Q: A tryptophan sits on a helix of the target, a phage integrase from Pseudomonadota, in a site that also spans strands and loops. The sequence given here may be just one domain of the protein.

Target: MALSYVKVRAAQPEIKVYKLADDEGMVLLVHPNGSKYWRLRYRFGGKEKILALGKYSEVSLADARARRDEARKLLAIWKVAPKYFPIMNS

Starting minibinder: MSKKELEKELERRIAKKQQKIANAIAKAIRDAAKTAGKLAAIVNSPDAKSPAGQEKLRKTQGKGAEKAMSDFLDILELEHDLGMLQDWLRTVRQ

The predicted pose of the binder on its target:
């Protein structure tokens, strides 16, 4: 369910906010006022969460995907951090 | 929906989101205090230096750090949502 540059640019506002899915949890959120936002759905601590990745067109599809990949790497590191960073006595 | 009705609805959503942010900050403070209390109890226990006490300390520190990060991420999401609502209201008022 990957987006294309053309699909992102052509997305038109509707009466209600809606989302267009890309890969790996990223969506383009389209507001009725025409603003488009990149967001990443992810899970942390057993809960589903949302991370803002930026606003289209200041952040392109390619840039949003790069930010998604960076965020997913950082979140994966944090998930294992308690194992590698005990406070006081190892 | 008329412009006036939309303005009123957006103002309501903004106020609600602001309250959710205040609540999320309060929760983060409460969670941090709870972790600190648990850590103090472990450190002051008779078996604090034992292998079991040290493992309990490690687990408590890790869970506390995970919860703090989760709370911070929740606040970031709410702040971004608030920003989108405020931008939308600004556009409506033009």

How does the binder meet that tryptophan and the rest of the site?

A: Through its second helix, where every swap discussed here also lies. Binder M69 rests against the tryptophan, W78, and joins binder E66, S70 and L73 around target F44. Binder S70 and D74 make polar contacts with target K49, and binder E77 meets the backbone of target I50. Farther along, the helix passes over target Y37, R39, H31 and N33. All structures and binding outcomes here are predictions from a modeled interface, not measurements.

Q: With the starting design as the reference, meaning the best so far, what does M69Y do?

A: Predicted binding is weaker. M69 lies against target F44 and W78, and the tyrosine variant cannot be placed on the target with confidence. A flexible methionine probably fits beside those rings better than a rigid aromatic side chain does.

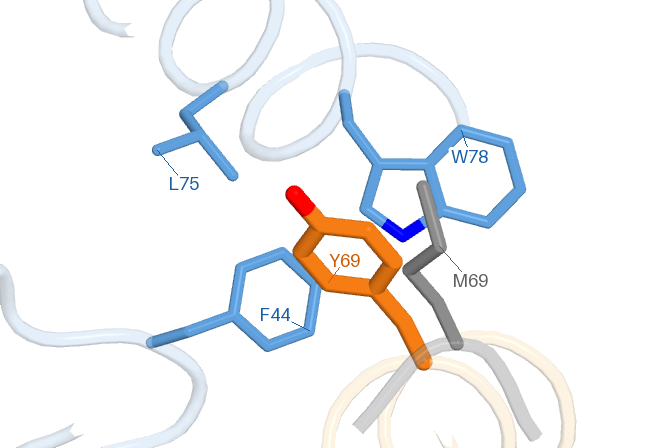
M69Y, laid onto the earlier design's pose near target F44, L75 and W78, with the old side chain gray, the new one orange and target residues blue. These views use one predicted model apiece and draw its polar contacts as dashes; the text counts only contacts that most of the models share.

Q: What about Q61R?

A: It is predicted to be neutral, so the reference stays. Q61 has no consistent partner on the target, and arginine only grazes N89 and S90 at the end of the target chain, apparently too lightly to matter.

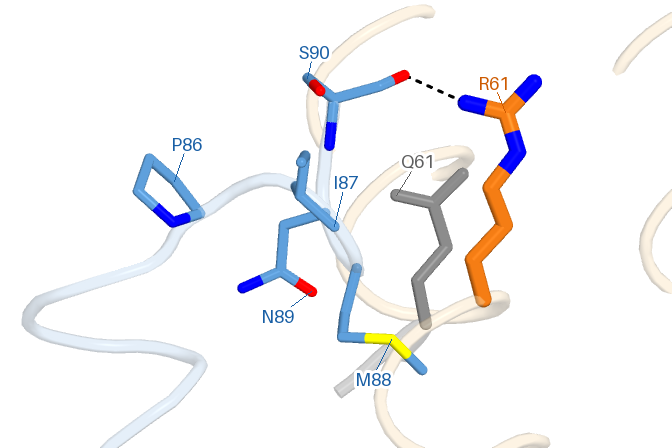
Q61R beside target P86, I87, M88, N89 and S90.

Q: How does R58M fare?

A: Predicted affinity increases greatly, and this variant becomes the reference. The arginine only brushes target P82, whereas methionine settles against P86 in a target loop. Proline offers a nonpolar ring, which likely suits an uncharged, hydrophobic side chain better than one with a charged tip.

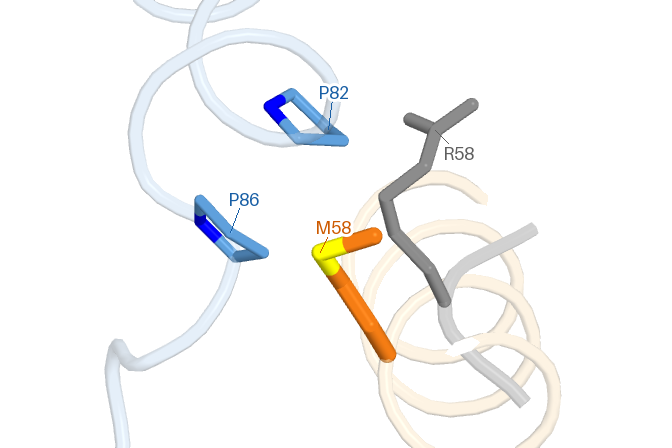
R58M with target P82 and P86.

Q: And Q61M on top of that?

A: The calculation favors it, so it joins R58M in the reference. Here the glutamine makes glancing contact with target N89, while methionine has no lasting contact with the target. The contacts do not explain the gain.

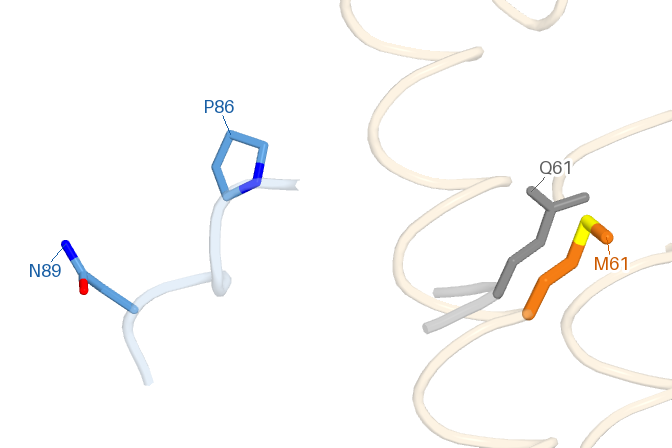
Q61M near target P86 and N89.

Q: The next step is L73I. What happens?

A: Predicted binding is much weaker. L73 nestles against target Y42, F44 and K49, and with isoleucine no reliable bound arrangement emerges. The two side chains are equal in size and both hydrophobic, so shape is the likely issue: isoleucine branches closer to the backbone and may not fill the same space.

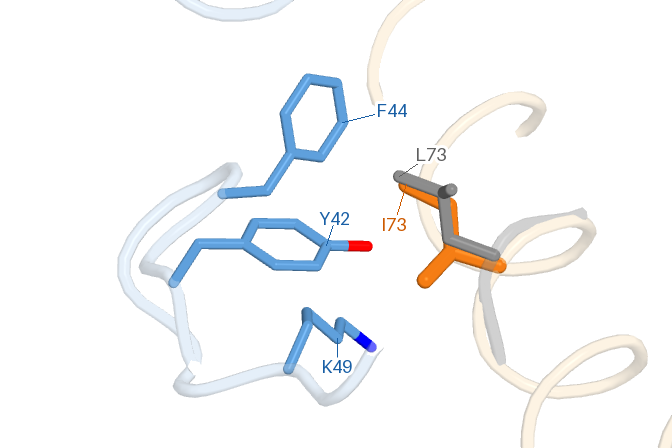
L73I with target Y42, F44 and K49.

Q: What does M84E do?

A: It is predicted to be deleterious. M84 leans on target Y37. Glutamate keeps that contact and adds a hydrogen bond to target H31 and a salt bridge to target R39, while binder T91 gains a hydrogen bond to target N33. However, binder H80 comes off Y37, and binder D87 loses its hydrogen bonds to target N33 and S35. Those losses, along with the cost of stripping water from a charge, may outweigh the new polar contacts.

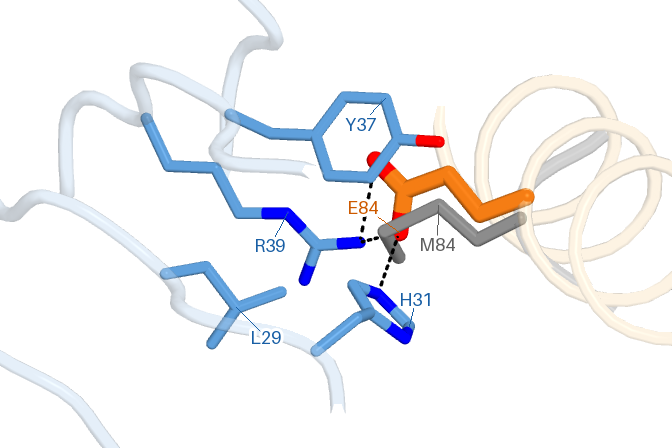
M84E among target L29, H31, Y37 and R39.

Q: How about the charge reversal E77K?

A: Predicted affinity decreases sharply. E77 lies against target I50 and hydrogen bonds to its backbone, while the lysine variant has no dependable placement. A carboxylate can accept a hydrogen bond from a backbone NH, which lysine cannot do. A positive charge may also be unwelcome near target R39 and K49.

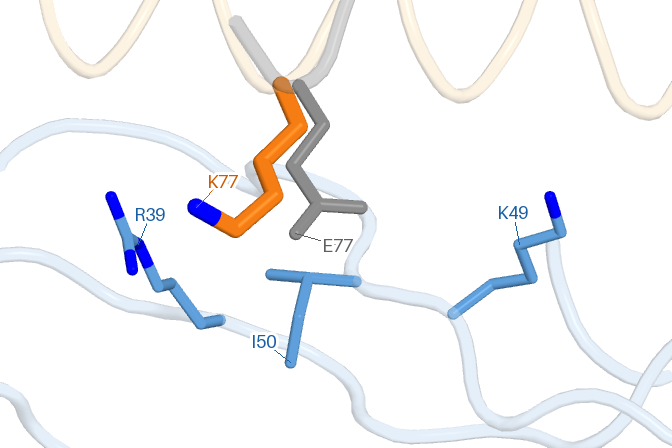
E77K near target R39, K49 and I50.

Q: And E77D, which keeps the charge?

A: The calculation strongly disfavors it, and the position of the binder becomes uncertain. Negative charge alone is evidently not enough. Aspartate is one methylene shorter and may fail to reach the backbone of target I50.

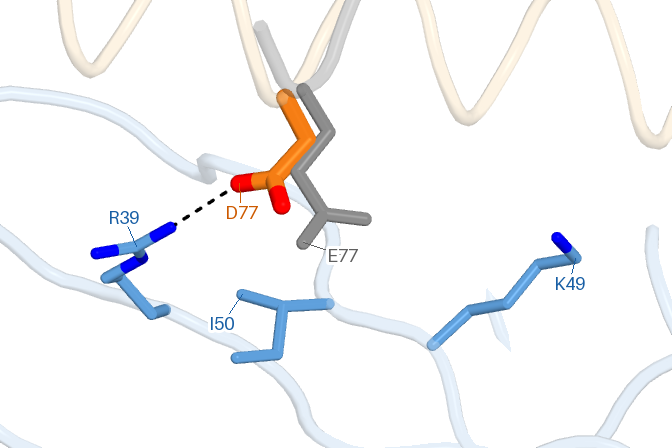
E77D near target R39, K49 and I50.

Q: What is the outcome for D74N?

A: Predicted binding is far weaker. D74 forms a salt bridge with K49 on a target strand, and the asparagine variant yields no trustworthy complex. Since asparagine is nearly the same size but uncharged, the lost charge is the probable cause.

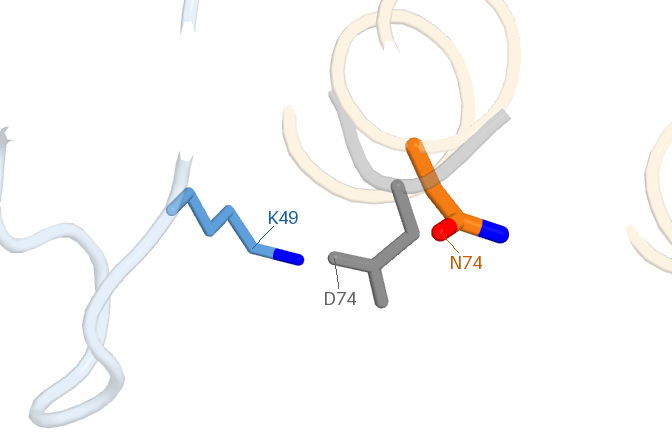
D74N beside target K49.

Q: What about the longer amide, D74Q?

A: It is predicted to be strongly deleterious too, with no well-defined binding mode. Glutamine adds reach but cannot form a salt bridge with target K49, which supports the idea that this position needs its charge.

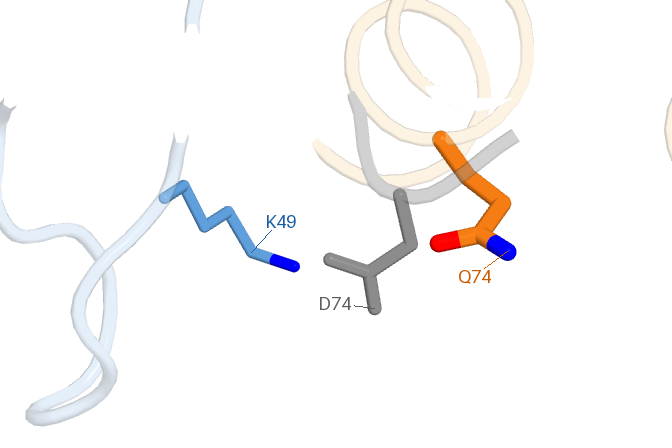
D74Q beside target K49.

Q: How does M69Y behave now that the reference carries R58M and Q61M?

A: There is a large decrease in predicted affinity. M69 still contacts target F44 and W78 in this reference, and tyrosine again leaves the binder's placement unresolved. The swaps earlier in the helix do not appear to make room for it.

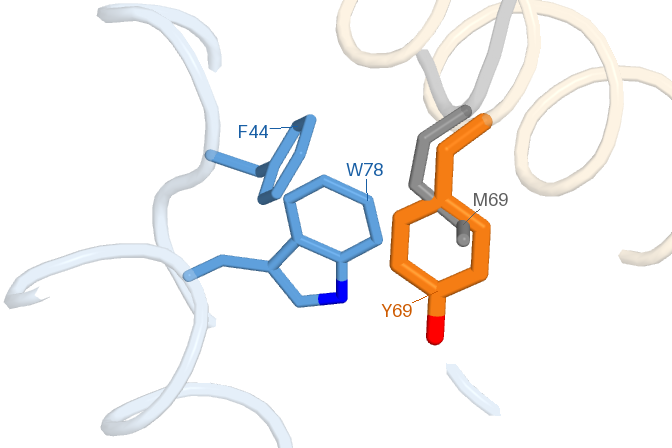
M69Y with target F44 and W78.

Q: What does A65F do?

A: Predicted binding is stronger, and the swap enters the reference alongside R58M and Q61M. Alanine scarcely reaches target W78, but phenylalanine sits against W78, A81, P82 and F85 of the target. The ring probably helps by covering a hydrophobic patch that a methyl group leaves open. Elsewhere, binder H80 gains contact with target R39, and binder D87 gives up its hydrogen bonds to target N33 and S35. Those same bonds disappear with M84E, so losing them need not be decisive.

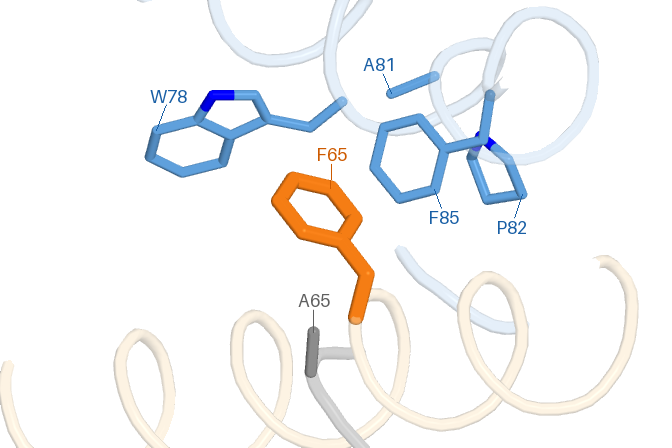
A65F with target W78, A81, P82 and F85.

Q: And E77D on this reference?

A: Predicted affinity again falls steeply. The glutamate still bonds to the backbone of target I50, and the aspartate variant cannot be positioned reliably. The added packing at binder F65 does not seem to compensate for the shorter reach.

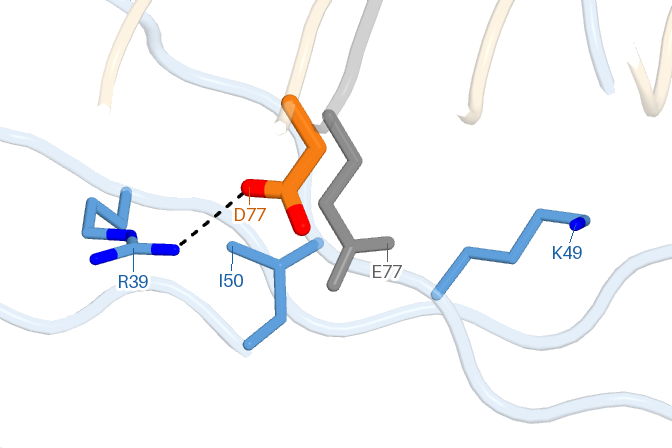
E77D with target R39, K49 and I50.

Q: What comes of M84F?

A: It is heavily disfavored by the calculation. Methionine rests on target Y37, while phenylalanine gives no convincing bound structure. Being hydrophobic is not sufficient here. Together with M84E, this suggests a preference for a side chain that is both nonpolar and flexible.

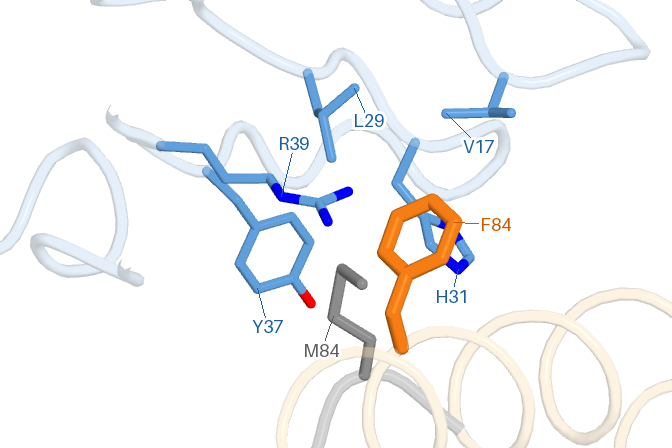
M84F among target V17, L29, H31, Y37 and R39.

Q: How does Q54F compare with the reference?

A: Predicted binding is essentially unchanged, and the swap is not carried forward. Neither side chain keeps up any contact with the target, so the ring presumably has nothing to cover. Binder W88 picks up a contact with target N33, without evident benefit.

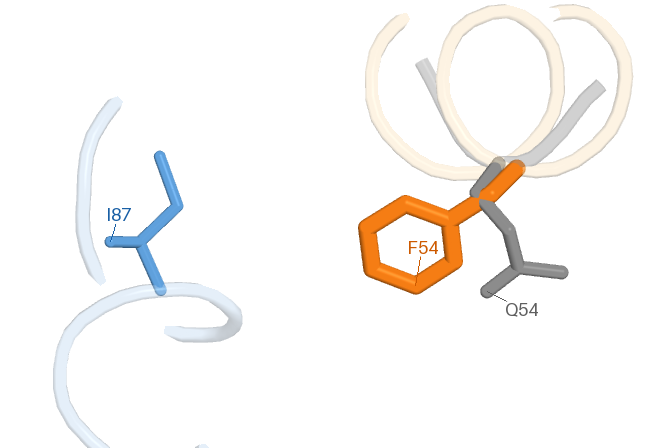
Q54F with target I87.

Q: What happens with H80Y?

A: This step is predicted to be highly deleterious. H80 lies against target Y37, R39 and A52, and tyrosine retains only A52. Binder D87 also loses its hydrogen bond to target Y37 and its salt bridge to target K55, although binder D81 gains a salt bridge to R39. The larger ring may shift how this part of the helix sits.

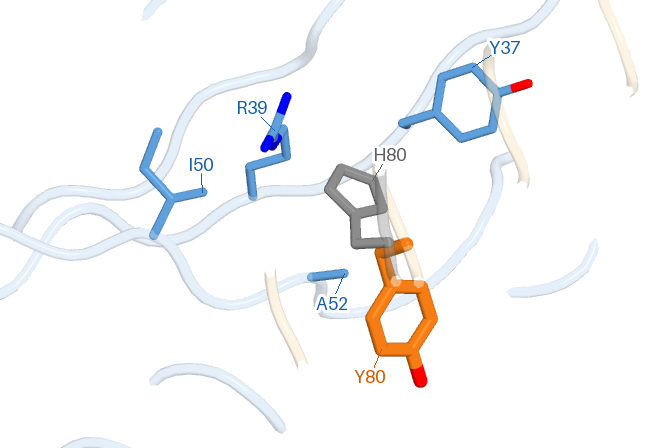
H80Y near target Y37, R39, I50 and A52.

Q: And H80A at the same position?

A: Predicted affinity stays about level, so the reference keeps H80. Alanine only skims target A52, but binder D81 gains the salt bridge to target R39 and binder M84 reaches target L29. Binder K67 also comes close to the like charge of target K47. These changes may roughly cancel. Compared with H80Y, it appears that extra bulk here costs more than losing the histidine's contacts.

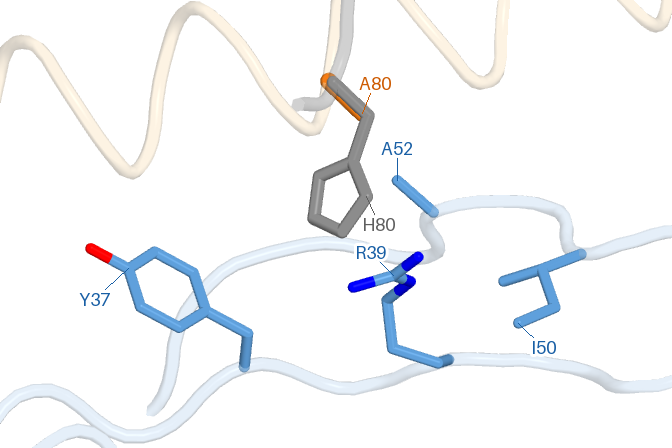
H80A near target Y37, R39, I50 and A52.

Q: What does D74Y give?

A: Much weaker predicted binding, with no clear placement on the target. Tyrosine is bulky and, like asparagine and glutamine, lacks the charge to pair with target K49. All three results point to that salt bridge as important.

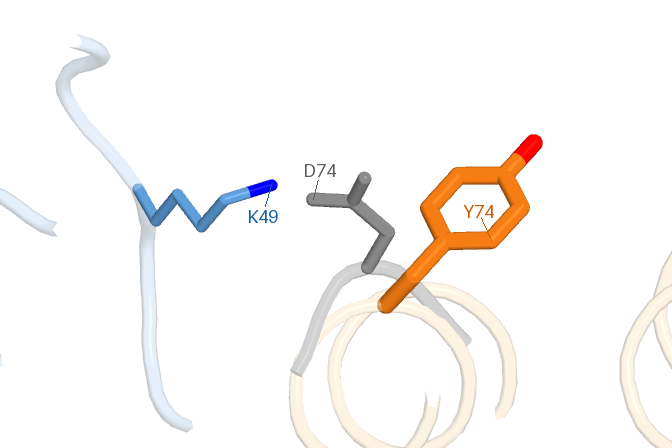
D74Y beside target K49.

Q: How about T91S?

A: The swap is predicted to be neutral and is not kept. Threonine rests against N33 in a target loop, and serine, lacking the methyl group, hardly meets it. This contact at the edge of the interface seems to contribute little.

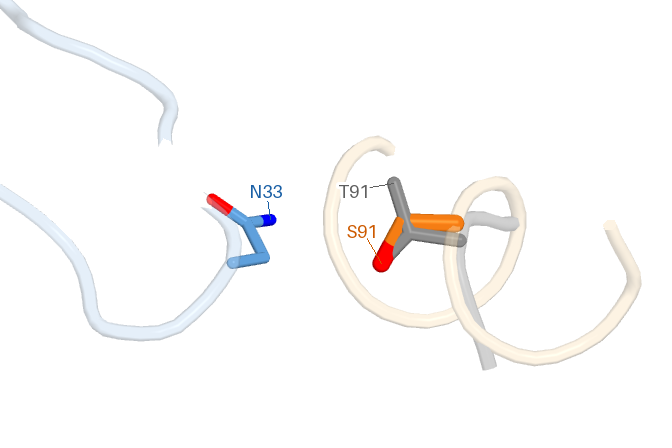
T91S beside target N33.

Q: Which design ranks best overall?

A: The one carrying R58M, Q61M and A65F. Its predicted binding is far stronger than that of the starting design, and its interface is modeled with confidence.

Its sequence is: MSKKELEKELERRIAKKQQKIANAIAKAIRDAAKTAGKLAAIVNSPDAKSPAGQEKLMKTMGKGFEKAMSDFLDILELEHDLGMLQDWLRTVRQ

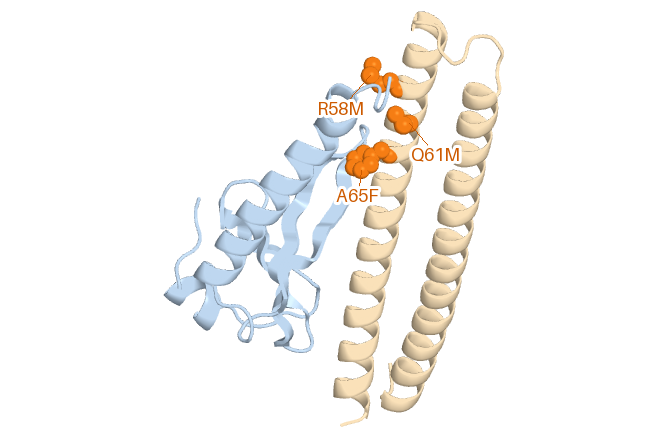
The whole final complex, with the target pale blue, the binder pale orange and the side chains changed by R58M, Q61M and A65F as orange spheres.

Q: So what does this target want from a binder?

A: The predictions favor a helix with well-fitted hydrophobic side chains over the target's aromatic surface. That means a large ring at binder position 65 against target W78, A81, P82 and F85, a flexible methionine at 69 against target F44 and W78, and leucine at 73 against target Y42, F44, L75 and W78. Methionine is also favored at binder positions 58 and 61, though neither is a steady contact in the final model.

Beside that patch, the predictions favor two particular acids on the binder: D74 to pair with target K49, and E77, long enough to reach the backbone of target I50. Farther along, they favor methionine at binder position 84 against target Y37, and accept histidine or alanine at 80. Binder positions 54 and 91 tolerate the swaps tried.

What they disfavor in the binder is removing the charge at 74, shortening the acid or reversing its charge at 77, isoleucine at 73, tyrosine at 69 or 80, and glutamate or phenylalanine at 84. An added aromatic ring is predicted to help only where it covers nonpolar target surface that a small residue leaves open.